Interviewer: The starting design is a 117-residue nanobody against a carrier domain-containing protein from Clostridia.

The target sequence is MEFKEFLAELADLLEVDAEDLNDDYELDSENFDSVAVVSTIALIDEYFDVTVNGKSLSQAKTVGEVMDLIKKAKED

The starting nanobody is EVQLVESGGGLVQPGGSLRLSCAASGGTSRRNILGWFRQAPGKEREFVAAILVWLGVTAYADSVKGRFTISADNSKNTAYLQMNSLKPEDTAVYYCAKNMTLSRADWGQGTLVTVSS

Backbone model:
Amino acid sequence: MEFKEFLAELADLLEVDAEDLNDDYELDSENFDSVAVVSTIALIDEYFDVTVNGKSLSQAKTVGEVMDLIKKAKED
Amino acid sequence: EVQLVESGGGLVQPGGSLRLSCAASGGTSRRNILGWFRQAPGKEREFVAAILVWLGVTAYADSVKGRFTISADNSKNTAYLQMNSLKPEDTAVYYCAKNMTLSRADWGQGTLVTVSS
């Protein structure tokens, strides 16, 4: 499952330790700004070969919501 | 080795337009992220726009949405920034960046844009 590797890169992008990154980790405009959102779209494409809408991604309030968006995109 | 060459900067009146180009050479990744940052005197470098070249997906800073348009020519590995309705606040050195999502962004030397009446 690519989720572990994806989360490791997401943690690096957010500048946090991967062990601290969990579904409840909060995202806001300071830590999940436009650069982070664009970078995350690229990571999602790289690891899961799907494209998540940038507006939807920017509205995610937790890492868990990001994961839910990825799972929904993979289900078609 | 990646090399980035910016061009198109200059002096323009408020309400005017400029088109910046960033030609990237070197590197072989199909998944290029090209972007523009800017740094005004006395301020930190800030994000302006990015394009995921292989997907055509774009993102913009709120301060430039609706005025700036980023595009890319994947066959030339070149990004363009069309800047319209320019304001004095847009005055900055504009830097092209590549691979900014990997903490190893490659930067050009910058091109100065001055918006002044």

With each chain numbered sequentially, not by an antibody scheme, how does it sit?

Designer: Against a helical stretch of the target. In CDR1, Arg31 forms a salt bridge with target Asp45 and Ile33 touches target Ala42. In CDR2, Leu52 covers target Val38, Ile41 and Ala42, Trp54 lies against target Ala42 and hydrogen-bonds to target Asp45, and Leu55 also meets that aspartate. Framework Phe37 and Phe47 rest on target Val35, and CDR3's Thr101 reaches target Ser39. Every structure and outcome here is a computed prediction, not a laboratory measurement.

Interviewer: Should Ala50Met+Trp54Phe go into affinity maturation?

Designer: No, it is predicted to undermine binding. In CDR2, methionine adds bulk where Ala50 only grazes target Val38, and phenylalanine cannot make Trp54's hydrogen bond to target Asp45. Either could matter, but the variant has no reliable pose to inspect. The starting design remains the incumbent, our best so far.

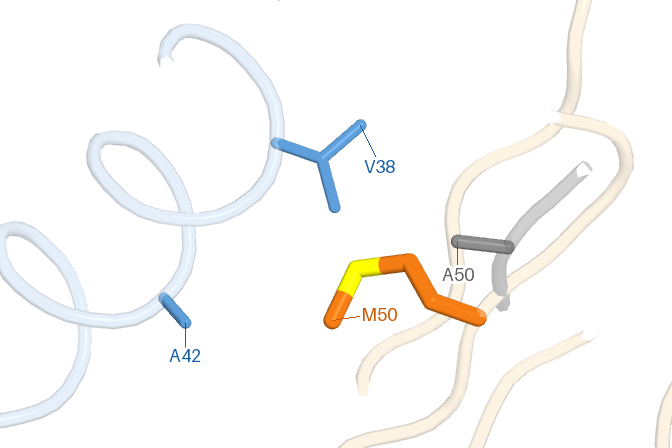
Ala50Met near target Val38 and Ala42, with the old side chain gray, the new one orange and target residues blue. Here and below, any dashes link polar atoms that lie close in one sampled model; the text goes by what most predictions agree on, which may be fewer bonds.

Interviewer: What would you anticipate from Leu55Phe+Met100Arg?

Designer: A decline in predicted binding. Leu55, against target Asp45, becomes a larger ring, while CDR3's Met100, which has no consistent contact, gains a charge. The complex becomes too uncertain to show which is responsible.

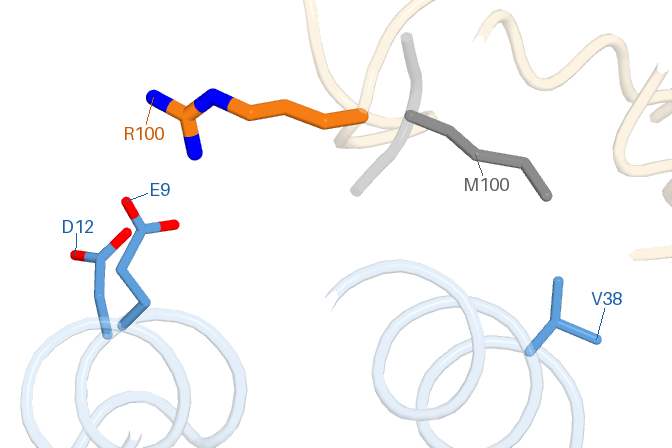
Met100Arg laid onto the earlier pose, with target Glu9, Asp12 and Val38.

Interviewer: Does Ile33Phe+Leu52Trp reduce affinity?

Designer: Yes, modelled affinity decreases. Both binder residues touch target Ala42, so enlarging them together may crowd the helix. With no dependable pose, that is only an inference.

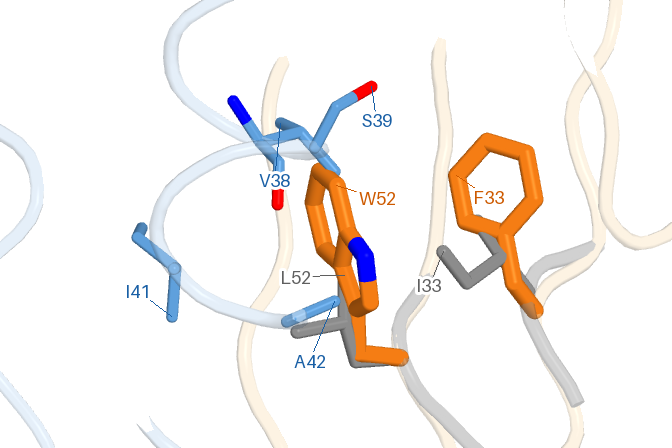
Ile33Phe+Leu52Trp laid onto the earlier pose, with target Val38, Ser39, Ile41 and Ala42.

Interviewer: What does Arg31Asp+Leu55Arg do to affinity?

Designer: It lowers predicted affinity. Arg31's salt bridge partner, target Asp45, would now face a like charge. Arginine at binder position 55 could in principle pair with that aspartate, but no convincing arrangement emerges, and the starting design stays.

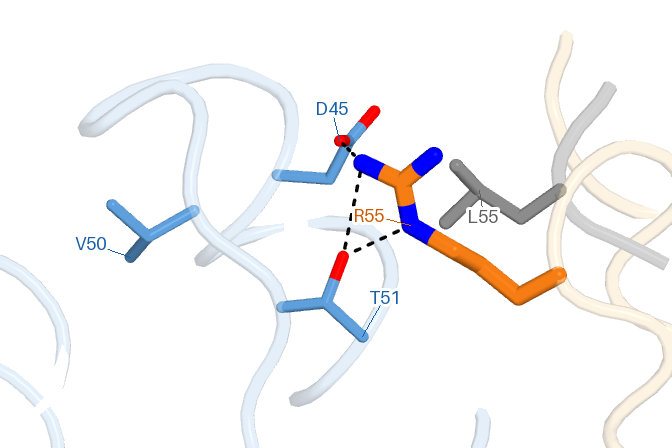
Leu55Arg near target Asp45, Val50 and Thr51.

Interviewer: Is Trp54Arg+Ser103Arg harmful or helpful?

Designer: Helpful, by the prediction, and it becomes the incumbent. Arg54 trades tryptophan's packing and hydrogen bond for a salt bridge with target Asp45. In CDR3, where Ser103 has no steady partner, Arg103 pairs with target Glu15. Binder Arg30 also takes over from Arg31 at target Asp45, while Phe37 leaves target Val35 and Leu52 leaves target Val38. Positive charge plausibly suits this acidic surface, though neither mutation can be credited alone.

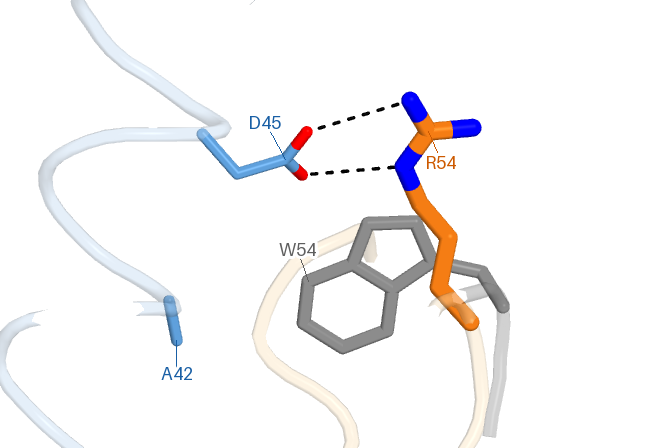
Trp54Arg beside target Ala42 and Asp45.

Interviewer: Would Arg54Leu+Leu102Glu be worth keeping?

Designer: No, computed binding declines. Leucine cannot keep Arg54's salt bridge with target Asp45, and glutamate puts negative charge where CDR3's Leu102 brushes target Glu9 and Asp12. Both look electrostatically unfavorable, although the variant's placement is unresolved.

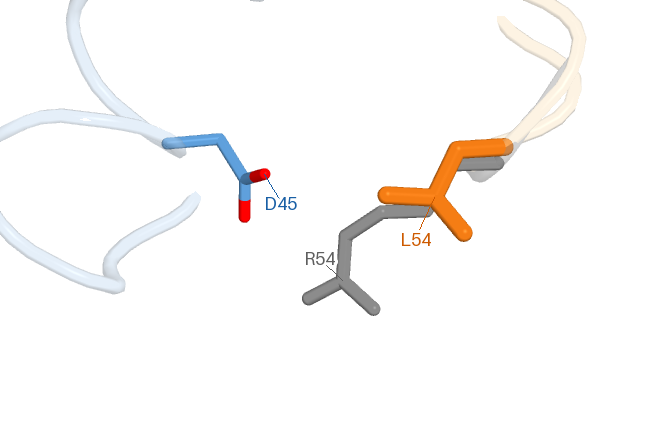
Arg54Leu near target Asp45.

Interviewer: Should Ile33His+Arg103Thr go into affinity maturation?

Designer: No, it is expected to weaken binding. The incumbent's Ile33 lies against target Val38 and Ser39, where a polar ring may fit poorly, and threonine gives up Arg103's salt bridge with target Glu15. There is no trustworthy pose to check either idea.

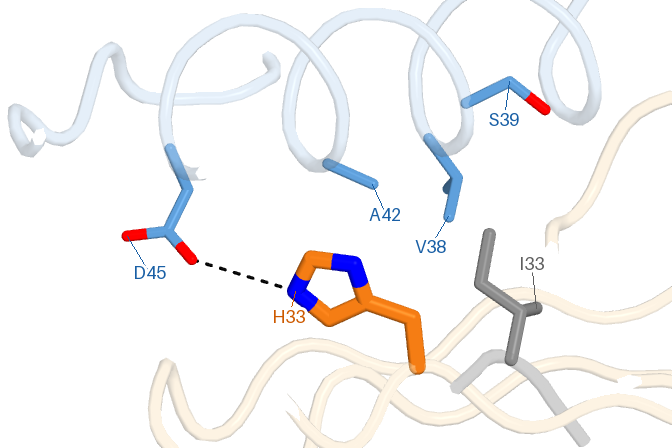
Ile33His near target Val38, Ser39, Ala42 and Asp45.

Interviewer: What would you anticipate from Leu52Phe+Leu102Ile?

Designer: Essentially no change in predicted binding. Phe52 keeps leucine's contacts with target Ile41 and Ala42 and extends to target Asp45. Binder position 102 stays marginal, now skimming target Val35, and Arg104 gains a salt bridge with target Asp12. Added contacts need not mean a better design, and the incumbent stays.

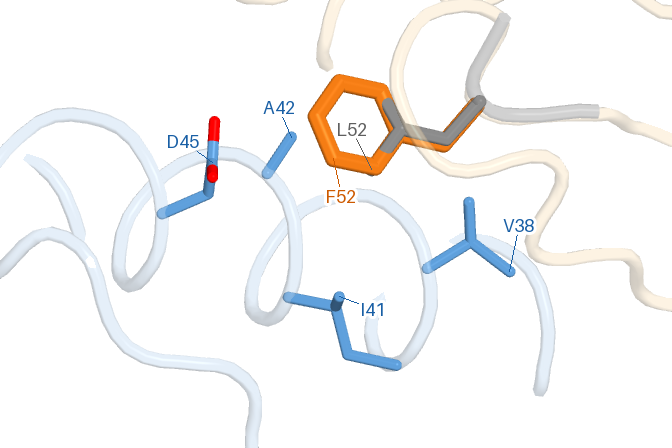
Leu52Phe beside target Val38, Ile41, Ala42 and Asp45.

Interviewer: Does Ile33Val+Leu55Pro reduce affinity?

Designer: Yes, predicted affinity falls sharply, and no credible pose remains. Valine trims the side chain facing target Val38 and Ser39. Proline replaces the leucine against target Asp45 and constrains the backbone, so it might distort CDR2, but the pair doesn't separate the effects.

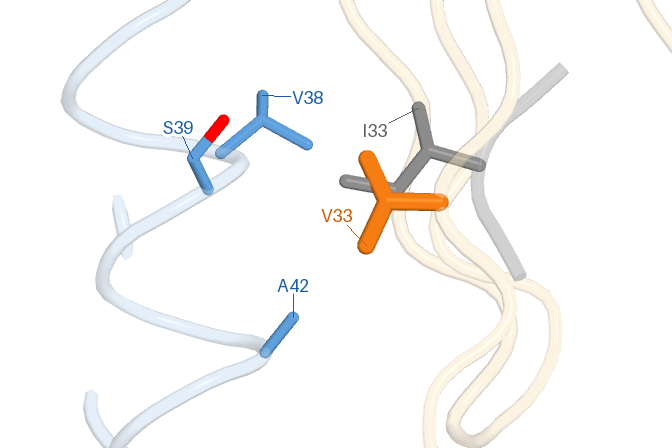
Ile33Val near target Val38, Ser39 and Ala42.

Interviewer: What does Ile33Val+Leu52Ala do to affinity?

Designer: It raises predicted affinity greatly, giving a new incumbent. Val33 still meets target Val38 and Ser39, whereas Ala52 gives up leucine's packing against target Ile41 and Ala42 and only skims the helix. Elsewhere, Leu55 reaches target Ile41, Arg31 reaches target Glu9, and Thr101 hydrogen-bonds to target Glu15. Trimming both side chains may let the surrounding loops settle closer. Valine's presence here also casts suspicion on the proline in the previous variant.

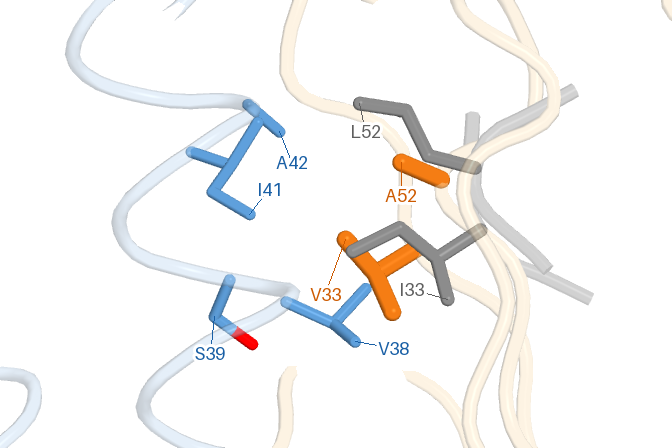
Ile33Val+Leu52Ala facing target Val38, Ser39, Ile41 and Ala42.

Interviewer: Is Arg30Tyr+Val33Phe harmful or helpful?

Designer: Very harmful, according to the prediction. The incumbent's Arg30 forms salt bridges with target Asp45 and Asp49 and hydrogen-bonds to the former's backbone, while tyrosine finds no stable partner. Phe33 adds a contact with target Val35, but the pose shifts and Arg31 loses target Ala42, Leu43 and Glu46. Lost charge and added bulk could both contribute.

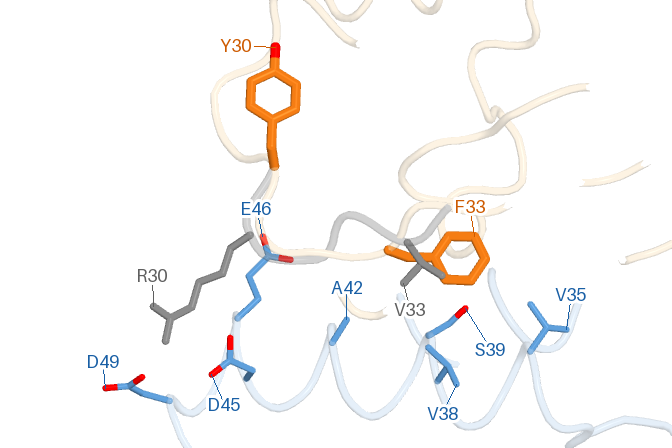
Arg30Tyr+Val33Phe with target Val35, Val38, Ser39, Asp45, Glu46 and Asp49.

Interviewer: Would Arg54Tyr+Arg104Tyr be worth keeping?

Designer: No, modelled binding declines steeply. Arg54 forms a salt bridge with target Asp45, and CDR3's Arg104 holds target Glu15 through a salt bridge and a backbone hydrogen bond. The tyrosines only brush those acids, suggesting that neutral rings replace the charges poorly. Binder Arg30, Arg31 and Leu102 lose contacts too.

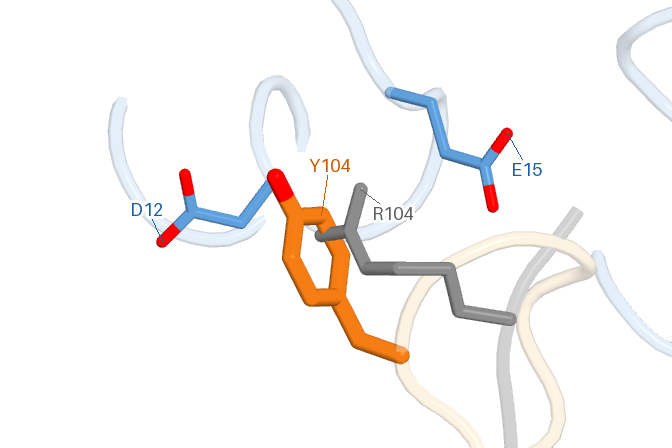
Arg104Tyr near target Asp12 and Glu15.

Interviewer: Should Arg30Tyr+Leu102Gly go into affinity maturation?

Designer: No, it is predicted to undermine binding badly. Tyr30 now touches target Glu9 and Glu46, but arginine's salt bridges are gone. In this incumbent, Leu102 lies against target Leu14, Glu15 and Asn31, with backbone hydrogen bonds to target Leu13 and Glu15. Glycine keeps only glancing contact, perhaps because it removes the side chain and loosens the loop. Binder Arg31 also moves from target Glu9 to Asp12.

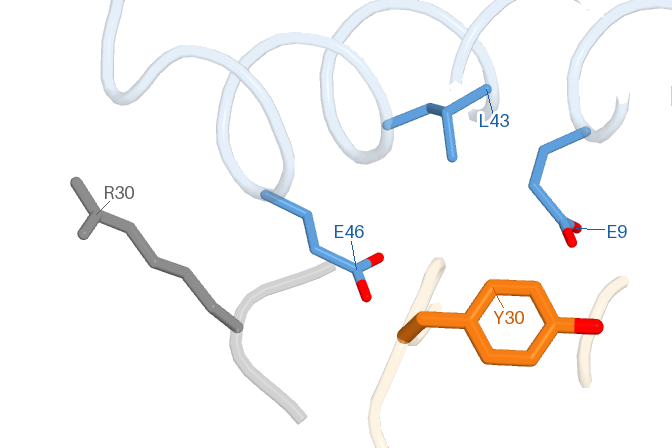
Arg30Tyr near target Glu9, Leu43 and Glu46, with the old binder laid onto the new pose.

Interviewer: What would you anticipate from Leu55Ile+Thr101Ile?

Designer: A large decline in predicted binding. Ile55 keeps leucine's contacts with target Ile41 and Asp45. Ile101 still touches target Leu13 but lacks threonine's hydroxyl, and the hydrogen bond to target Glu15 disappears. Neighboring Leu102 loses its backbone bond to target Leu13 as well. That points toward binder position 101 without isolating it.

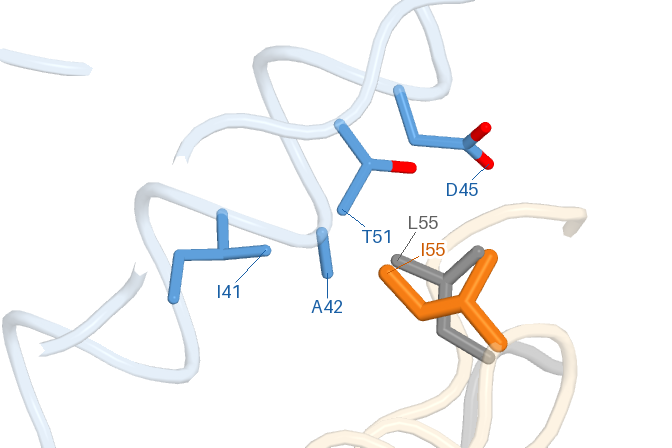
Leu55Ile beside target Ile41, Ala42, Asp45 and Thr51.

Interviewer: Does Thr101Ser+Arg103His reduce affinity?

Designer: No, computed affinity holds steady. Serine retains the hydroxyl and the hydrogen bond to target Glu15. His103 replaces arginine's salt bridge to that glutamate with a hydrogen bond and preserves the backbone bond, although Leu102 loses target Leu14. Hydrogen bonding may be enough at these positions. The incumbent stays.

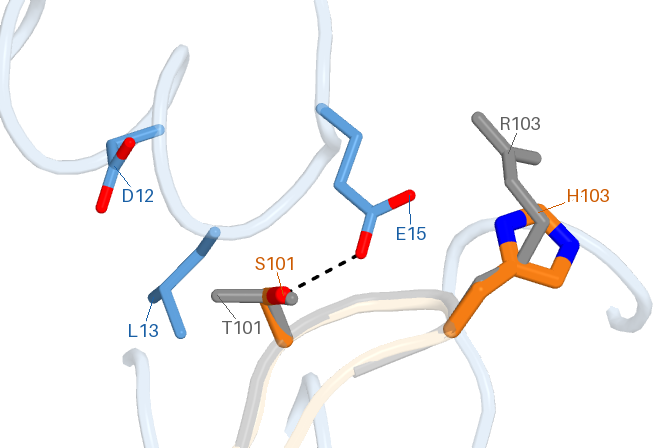
Thr101Ser+Arg103His beside target Asp12, Leu13 and Glu15.

Interviewer: What does Arg31Ile+Met100Leu do to affinity?

Designer: It lowers predicted affinity substantially. Arg31 forms salt bridges with target Glu9 and Glu46 and lies along target Ala42 and Leu43, whereas isoleucine keeps only the leucine contact. Binder Arg30 also abandons target Asp45 for Glu46 and Tyr47. Since Leu100 touches target Val35 just as methionine does, the lost arginine is the likelier cause.

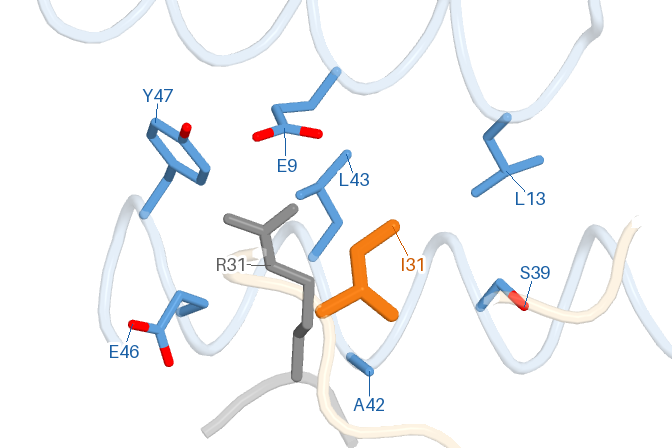
Arg31Ile near target Glu9, Ala42, Leu43, Glu46 and Tyr47.

Interviewer: Which design comes out best overall?

Designer: The one carrying Ile33Val+Leu52Ala+Trp54Arg+Ser103Arg. It has a confidently modelled interface and is predicted to bind far better than the start.

Its sequence is EVQLVESGGGLVQPGGSLRLSCAASGGTSRRNVLGWFRQAPGKEREFVAAIAVRLGVTAYADSVKGRFTISADNSKNTAYLQMNSLKPEDTAVYYCAKNMTLRRADWGQGTLVTVSS

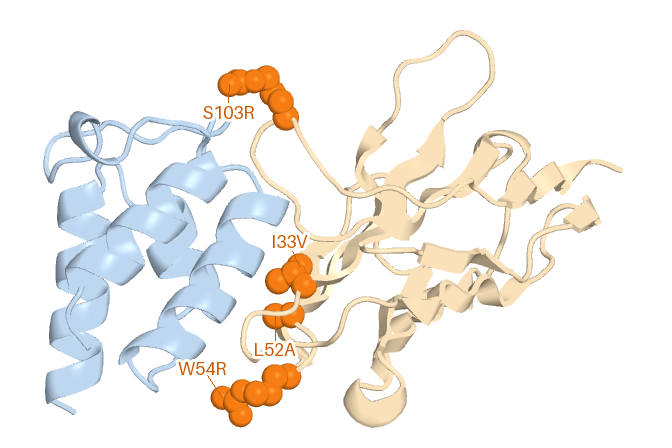
The whole final complex, with the target pale blue, the binder pale orange and the side chains that differ from the start as orange spheres.

Interviewer: What does this target want from a binder?

Designer: The predictions favor positive charge around a compact hydrophobic center. Binder Arg30 and Arg54 engage target Asp45, with Arg30 also reaching target Asp49, and Arg31 spans target Glu9 and Glu46. Facing the helix, they favor small Val33 and Ala52 together, with Leu55 and Val57 against target Ile41, and Phe47 and Met100 against target Val35.

In CDR3, they favor a hold on the target from Leu13 to Glu15: threonine or serine at 101, Leu102 for packing and backbone bonds, arginine or histidine at 103, and Arg104.

They argue against replacing the arginines at binder positions 30, 31, 54 and 104 with neutral or acidic residues, and against rings at 33, proline at 55, isoleucine at 101, and glycine or glutamate at 102. Because the mutations come in pairs, each single-position preference remains an inference.